The target was an aminoglycoside phosphotransferase family protein from Streptomyces.

Target sequence: MTVRGEGDGGGGGVFEAATGDGPPLPPADAEQRSREVRTALDGLLQIRRLTLGRGGDPKAVPADWERRQPVRAVALALESGGITPSSVDAAGARASTGYRVRAGERPGTAVVEWLGPPGSGAAREEAETLGACVPVLARLGWDALLYKGPRGRRFLEVEPTEPTGPA

Starting nanobody, numbered sequentially along the chain: QVQLVESGGGLVQPGGSLRLSCAASGFTIRISFMTWVRQAPGKGPEWIAVIKINGGVERTDSTKGRFTISRDNAKNTLYLQMTSLKPEDTALYYCAKLTGFPFTIEYRGPGTQVTVSS

Structure prediction before any mutation:
Amino acid sequence: MTVRGEGDGGGGGVFEAATGDGPPLPPADAEQRSREVRTALDGLLQIRRLTLGRGGDPKAVPADWERRQPVRAVALALESGGITPSSVDAAGARASTGYRVRAGERPGTAVVEWLGPPGSGAAREEAETLGACVPVLARLGWDALLYKGPRGRRFLEVEPTEPTGPA
Amino acid sequence: QVQLVESGGGLVQPGGSLRLSCAASGFTIRISFMTWVRQAPGKGPEWIAVIKINGGVERTDSTKGRFTISRDNAKNTLYLQMTSLKPEDTALYYCAKLTGFPFTIEYRGPGTQVTVSS
Repeated sequence: MTVRGEGDGGGGGVFEAATGDGPPLPPADAEQRSREVRTALDGLLQIRRLTLGRGGDPKAVPADWERRQPVRAVALALESGGITPSSVDAAGARASTGYRVRAGERPGTAVVEWLGPPGSGAAREEAETLGACVPVLARLGWDALLYKGPRGRRFLEVEPTEPTGPA
Repeated sequence: QVQLVESGGGLVQPGGSLRLSCAASGFTIRISFMTWVRQAPGKGPEWIAVIKINGGVERTDSTKGRFTISRDNAKNTLYLQMTSLKPEDTALYYCAKLTGFPFTIEYRGPGTQVTVSS
């Protein structure tokens, strides 16, 4: 899905989700990134409206394309909700503290981690910050459960909310 | 023990400026969603602005850009800079920690009174 910028200042770039493994965002680009993320979220919600029909809540469940690309969809949900992505430098070393999204073991699922450079204190923050991710994801139809891995680091297992049946 | 303590309110003339502070303890504001809310006499609570974990800001249109939310992560303190104050800005102002954007208030402070009058 190619998303173009809205309005007079538009560049024709393809939106790239911030999965946490990309380069650091320069502070000077923060406002432009915020606008790009807002435009991408609006596009995601518009696609959901078209697939839900009249009267459906576009925030209740992910669309089919999101289930096929859960890493991109979950990363967009987190960034649009104000959660900071992690980053890596040119050598591949962790450069900033924030979320990182990777594919889960089952199709349509994703894993969210809280990663930072050595000595950053990311492990001490992860319970609070992954906890803050849960309602952000839930608002856009992603169910998240907190787990502790064998090395003692916490992560979220994220799956799409299933539509509720008739009462 | 979570605590939020607002300060900086008071009586100010129309057109004046005021900076409210909210000192937080028991949690880290850098990794929290934080907001300012006001409640005027005879009205329900009105959301003013939120600062998100990534530092992004959303603001209510009703203040027409006259109010700016910010934070000092080193001091664990939230601010509201208010300019061009009008009598309709008279209200109790309080800060709150949210569970996530958009909103459930998890903790709030007792508030600080702002009165805009000649």

Nothing was tested in an assay: all structures and effects on binding were model predictions.

## Candidate 1: I53P, N54D, F101W

Combining I53P and N54D in CDR2 with F101W in CDR3 was predicted to be severely damaging. In the starting design, Ile53 and Asn54 both formed backbone-to-backbone hydrogen bonds with target Gly82, while Phe101 only grazed target Arg139. The candidate could not be placed reliably on the target. Proline lacks an amide hydrogen and restricts the backbone, so it may have upset the Gly82 pairing, but the three effects were not separated.

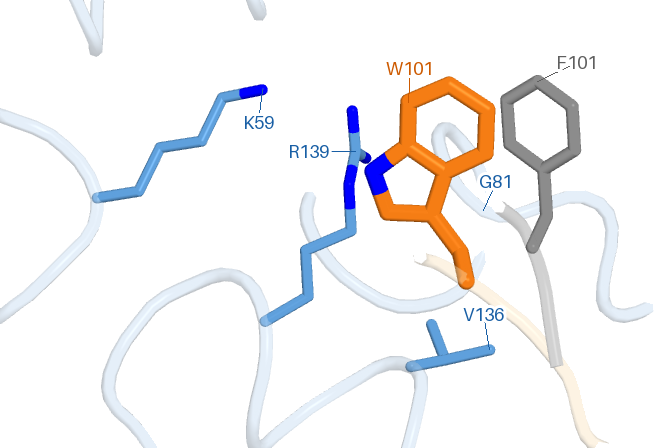
F101W overlaid on the earlier pose, with the old side chain gray, the new one orange, and target Lys59, Gly81, Val136 and Arg139 blue. Throughout, dashed lines are the polar contacts of just the one model drawn; the text follows the consensus of the predictions, so the two can differ.

## Candidate 2: E106Q

E106Q in CDR3 was predicted to be tolerated, with no clear gain, so the starting design remained the incumbent. Neither glutamate nor its neutral amide made lasting contact with the target. Binder Phe33 lost its packing against target Gly81 at no apparent cost.

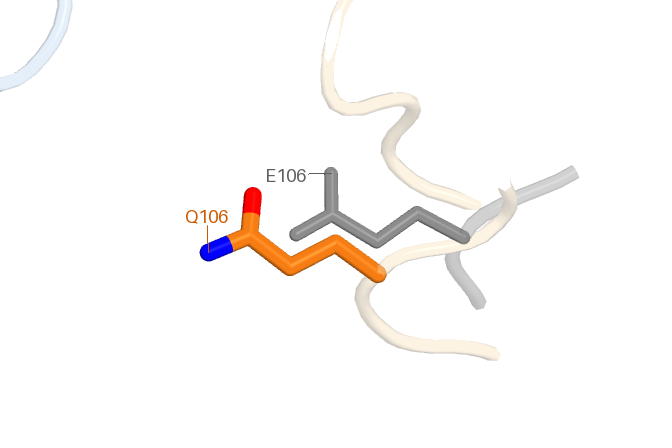
E106Q, with no target residue near enough to draw.

## Candidate 3: T104E

The CDR3 mutation T104E was predicted to be advantageous and was carried forward. It added a negative charge at a position that had no stable target contact before or after. Binder Phe33 again lost contact with target Gly81, and the contacts did not explain the gain.

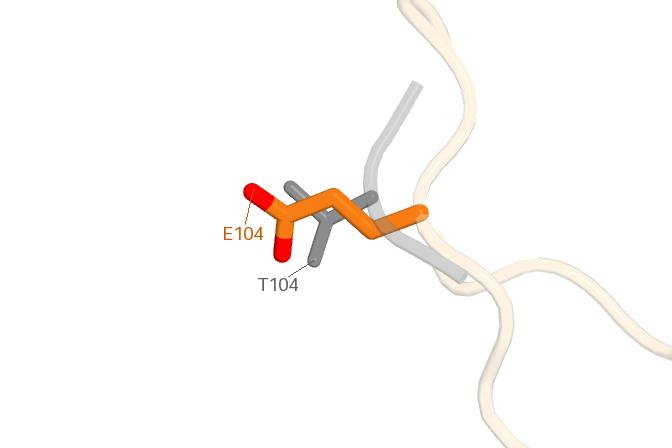
T104E, with no target residue in drawing range.

## Candidate 4: K52G, I53M

Together, K52G and I53M were predicted to be highly damaging. The incumbent's Lys52 rested against target Gly82, and the Ile53 backbone hydrogen-bonded to that same residue. The candidate had no trustworthy bound arrangement. Glycine removed a packing side chain and may have loosened CDR2, although losing the β-branched isoleucine could also have changed the loop's shape.

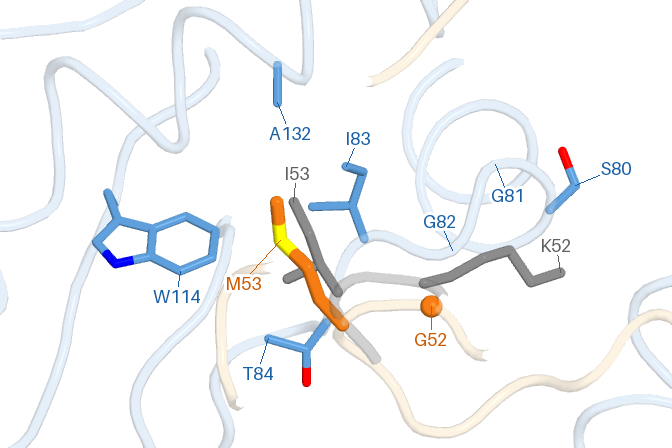
K52G and I53M beside target Ser80 through Thr84, Trp114 and Ala132.

## Candidate 5: F101Y

F101Y was predicted to be tolerated but neutral, and was not kept. In the incumbent, the Phe101 backbone hydrogen-bonded to target Arg139. Tyr101 instead brushed target Gly81, Pro135, Val136 and Arg139, suggesting that neither the old bond nor the added hydroxyl was decisive.

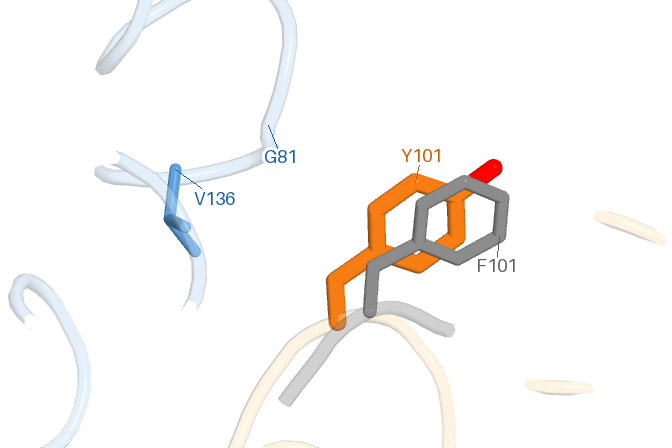
F101Y near target Gly81 and Val136.

## Candidate 6: K52M, F101S, E106Q

The set K52M, F101S and E106Q was predicted to be tolerated, leaving the incumbent in place. Met52 lay against target Gly82 as lysine had, which suggested that this contact needed no positive charge. Ser101 lacked the backbone bond to target Arg139 and touched it only lightly, while Gln106 stayed out of steady contact. Binder Phe33 gained packing with target Gly81 and Gly82, and binder Glu58 formed a salt bridge with target Arg38, without net benefit.

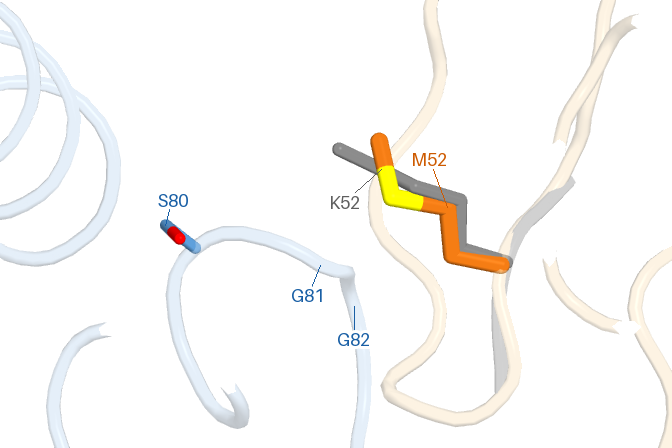
K52M beside target Ser80, Gly81 and Gly82.

## Candidate 7: F101S, E106Q

Pairing F101S with E106Q was predicted to be advantageous, and both joined T104E in the incumbent. Position 101 exchanged its backbone bond to target Arg139 for glancing contacts with that residue and target Pro135. Position 106 still had no regular partner, and binder Ser32 lost a hydrogen bond to target Glu128. These changes did not account for the improvement. A small polar residue may have suited the interface edge, but serine was never tried alone.

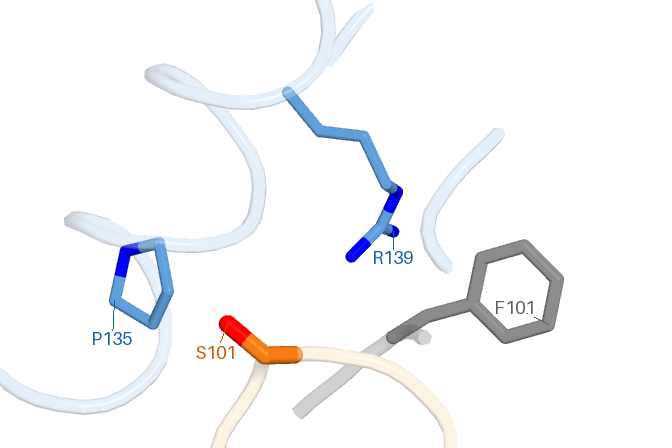
F101S near target Pro135 and Arg139.

## Candidate 8: N54H, K97R, G100E

N54H, K97R and G100E were predicted to be strongly damaging as a group, and no dependable complex emerged. All three replaced interacting residues. Asn54 had paired with the backbone of target Gly82 and packed against Gly82 and Thr84. Lys97 had formed a salt bridge with target Glu128, and the Gly100 backbone had bonded to target Arg139. Arginine preserved the charge at 97, but larger side chains at any of these sites could have disturbed the fit.

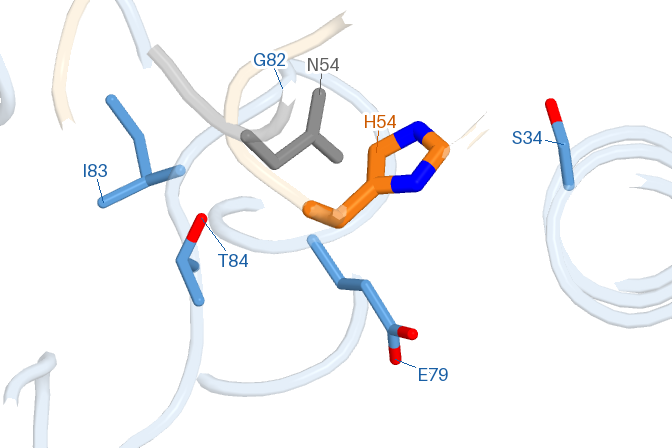
N54H among target Ser34, Glu79, Gly82, Ile83 and Thr84.

## Candidate 9: N54T, G100L

The prediction for N54T with G100L was severely damaging. The incumbent's backbone bonds, from Asn54 to target Gly82 and from Gly100 to target Arg139, could not be followed because the candidate's placement was uncertain. Asparagine and glycine both adopt turn conformations that most residues disfavor, so either replacement might have distorted its loop.

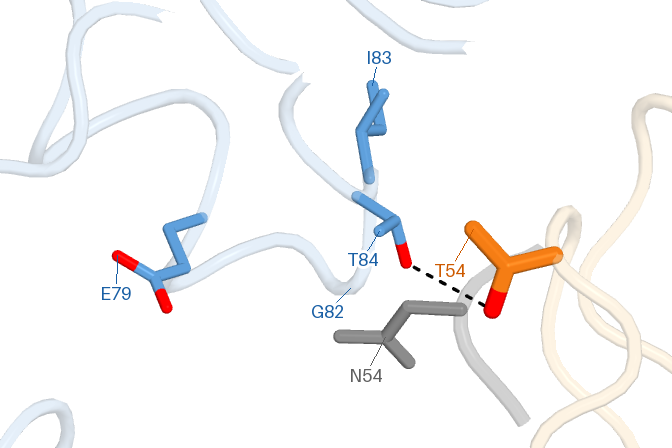
N54T with target Glu79, Gly82, Ile83 and Thr84.

## Candidate 10: L98E

On its own, L98E was predicted to be tolerated, with too little difference to displace the incumbent. Neither residue at this CDR3 position engaged the target consistently, which may be why exchanging a hydrophobic side chain for an acid mattered so little.

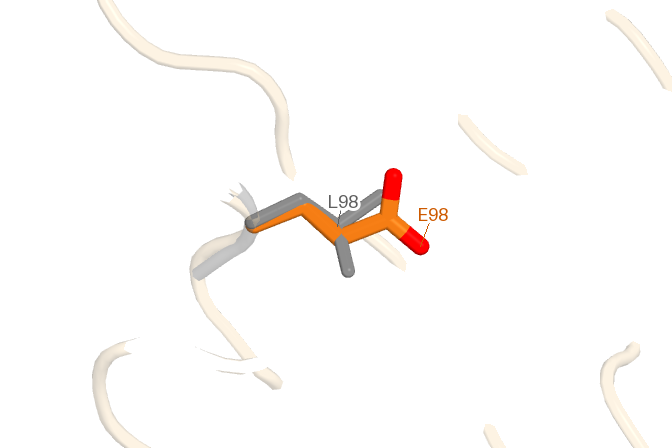
L98E, with no target residue close enough to show.

## Candidate 11: K52M, L98E, F103H

K52M, L98E and F103H together were predicted to be strongly advantageous, and all three entered the incumbent. Met52 retained lysine's packing against target Gly82, while positions 98 and 103 had no persistent target contacts in either design. The contacts therefore left the gain unexplained. Only F103H was previously untried, but it was not isolated, and the benefit may have depended on the combination.

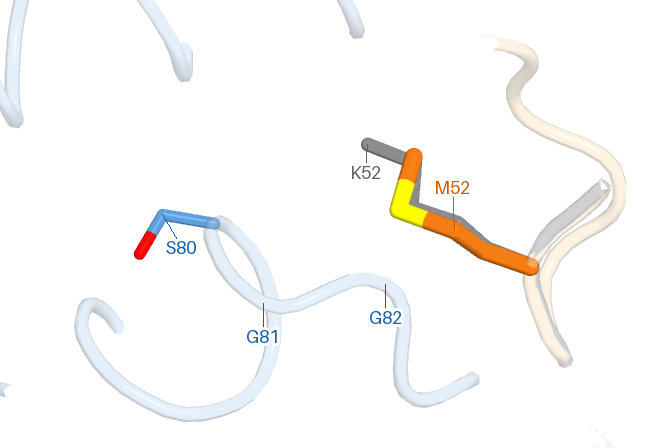
K52M alongside target Ser80, Gly81 and Gly82.

## Candidate 12: I31V, N54L, P102W

With one mutation in each CDR, the trio I31V, N54L and P102W was predicted to be very damaging. Ile31 had packed against target Glu125, Glu128 and Thr129, Asn54 against target Gly82 and Thr84, and Pro102 against target Arg139. No convincing pose remained. Shortening the first side chain, making the second nonpolar or greatly enlarging the third could each have spoiled the fit. Every candidate that replaced Asn54 had lost a reliable pose, though always with other mutations present.

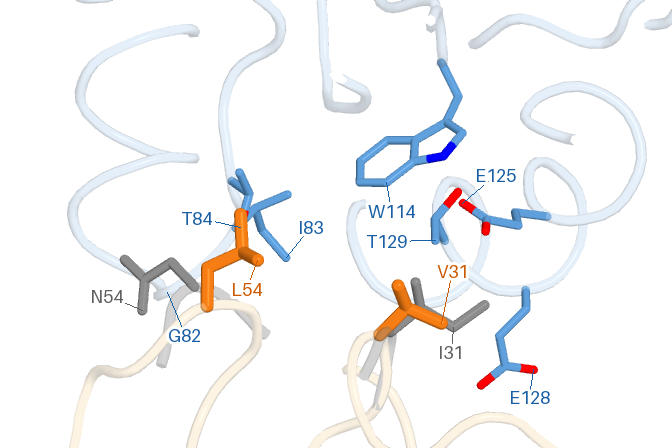
N54L and I31V overlaid on the earlier pose, with target Gly82, Thr84, Glu125, Glu128 and Thr129 among the residues shown.

## Candidate 13: S101R

S101R was predicted to be tolerated, essentially matching the incumbent, and was not adopted. Arginine skimmed target Pro135 just as serine had. Its length and charge found no new partner, consistent with a peripheral position.

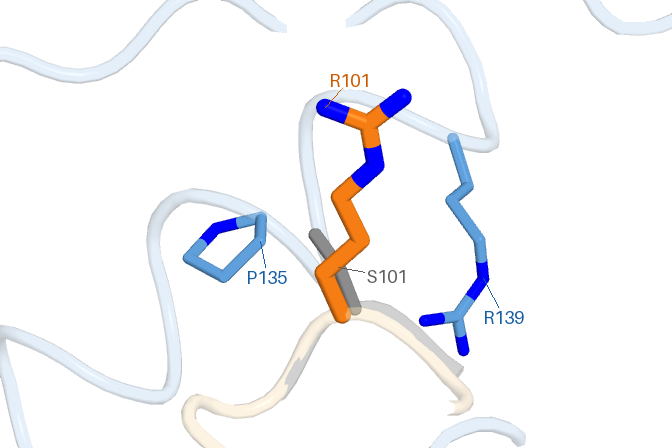
S101R near target Pro135 and Arg139.

## Candidate 14: K97N

The single mutation K97N was predicted to be damaging. Lys97 had formed a salt bridge with target Glu128, whereas the shorter, uncharged asparagine held no stable target contact. Loss of that charge pair was the likely cause.

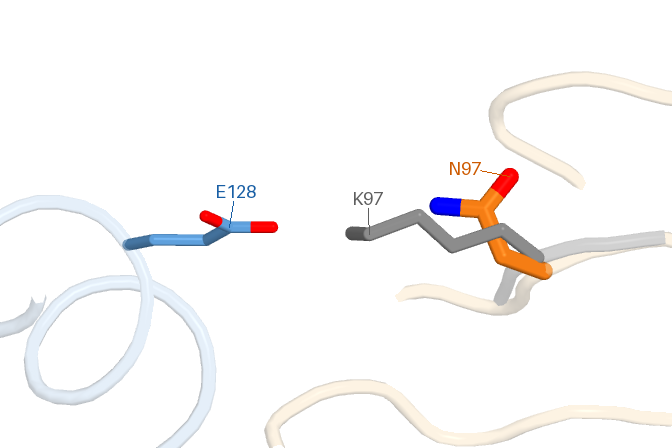
K97N and target Glu128.

## Candidate 15: S101D, Q106D

Introducing two aspartates, S101D and Q106D, was predicted to be heavily damaging. Asp101 kept serine's faint contact with target Pro135 and added one with target Arg139, but formed no salt bridge. Position 106 remained without a steady partner. Elsewhere, binder Ile53 gained a backbone hydrogen bond to target Thr84, while binder Ile31 lost its packing against target Glu128 and Thr129. The added acids may have shifted the binder at the expense of CDR1, though neither could be blamed individually.

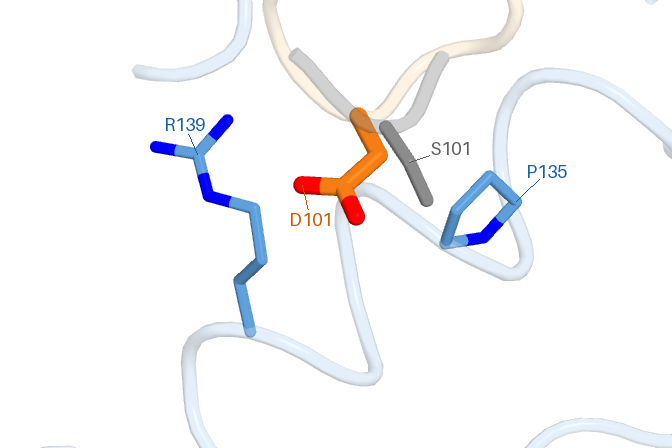
S101D beside target Pro135 and Arg139.

## Candidate 16: I31P

I31P in CDR1 was predicted to be severely damaging. Isoleucine had spanned target Glu125, Glu128 and Thr129, but proline reached only Thr129. A backbone hydrogen bond gained between binder Gly100 and target Arg139 did not compensate. Reduced packing along the helix, perhaps compounded by proline's backbone constraint, was a plausible cause.

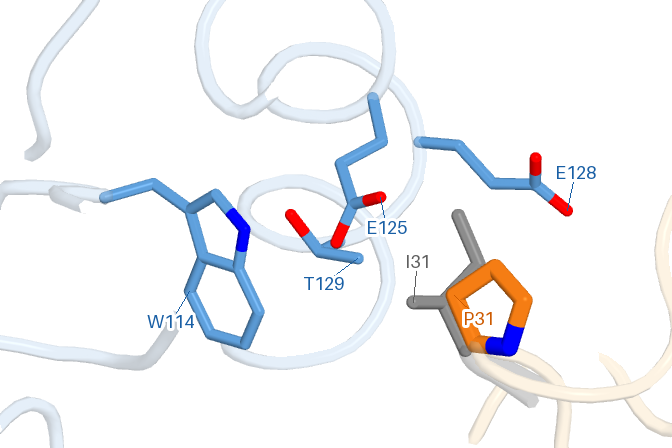
I31P with target Trp114, Glu125, Glu128 and Thr129.

## Final design

Candidate 11 was the best overall, carrying K52M, L98E, F101S, F103H, T104E and E106Q. This combination was predicted to be strongly advantageous over the start, and its interface was modelled with confidence.

Final sequence: QVQLVESGGGLVQPGGSLRLSCAASGFTIRISFMTWVRQAPGKGPEWIAVIMINGGVERTDSTKGRFTISRDNAKNTLYLQMTSLKPEDTALYYCAKETGSPHEIQYRGPGTQVTVSS

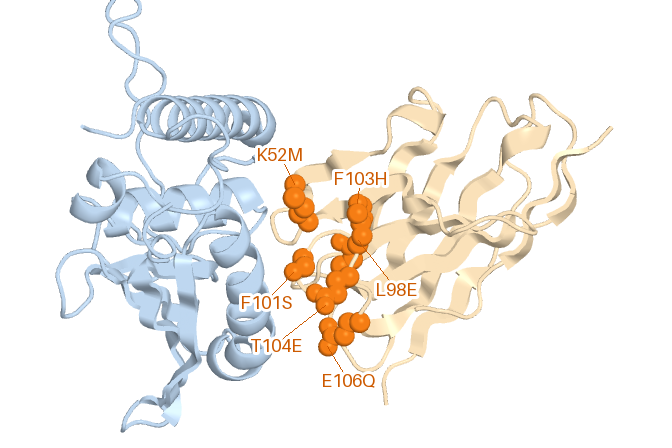
The final complex, with the target pale blue, the binder pale orange and side chains that differ from the start as orange spheres.

## What the target wanted

The predictions favored preserving the contacts around target Gly81 to Thr84. The binder's aromatic Phe33 covered target Gly81, Gly82, Ile83 and Val136, while the backbones of Ile53 and Asn54 paired with target Gly82. Keeping isoleucine and asparagine there was the safest choice, together with a long side chain, lysine or methionine, at 52.

Along the target helix bearing Glu125, Glu128 and Thr129, they favored a hydrophobic isoleucine at binder position 31 and a positive lysine at 97, both supported by single mutations. The final model also had salt bridges from binder Arg30 to target Glu125 and from binder Glu58 to target Arg38, plus binder Pro102 against target Arg139, none of them probed alone.

The predicted gains came from candidates that mainly altered CDR3 positions with little or no target contact, leaving polar or charged residues at 98, 101, 103, 104 and 106. The predictions argued against proline at 31, removing the charge at 97, paired aspartates at 101 and 106, and combinations that replaced Ile53, Asn54, Gly100 or Pro102.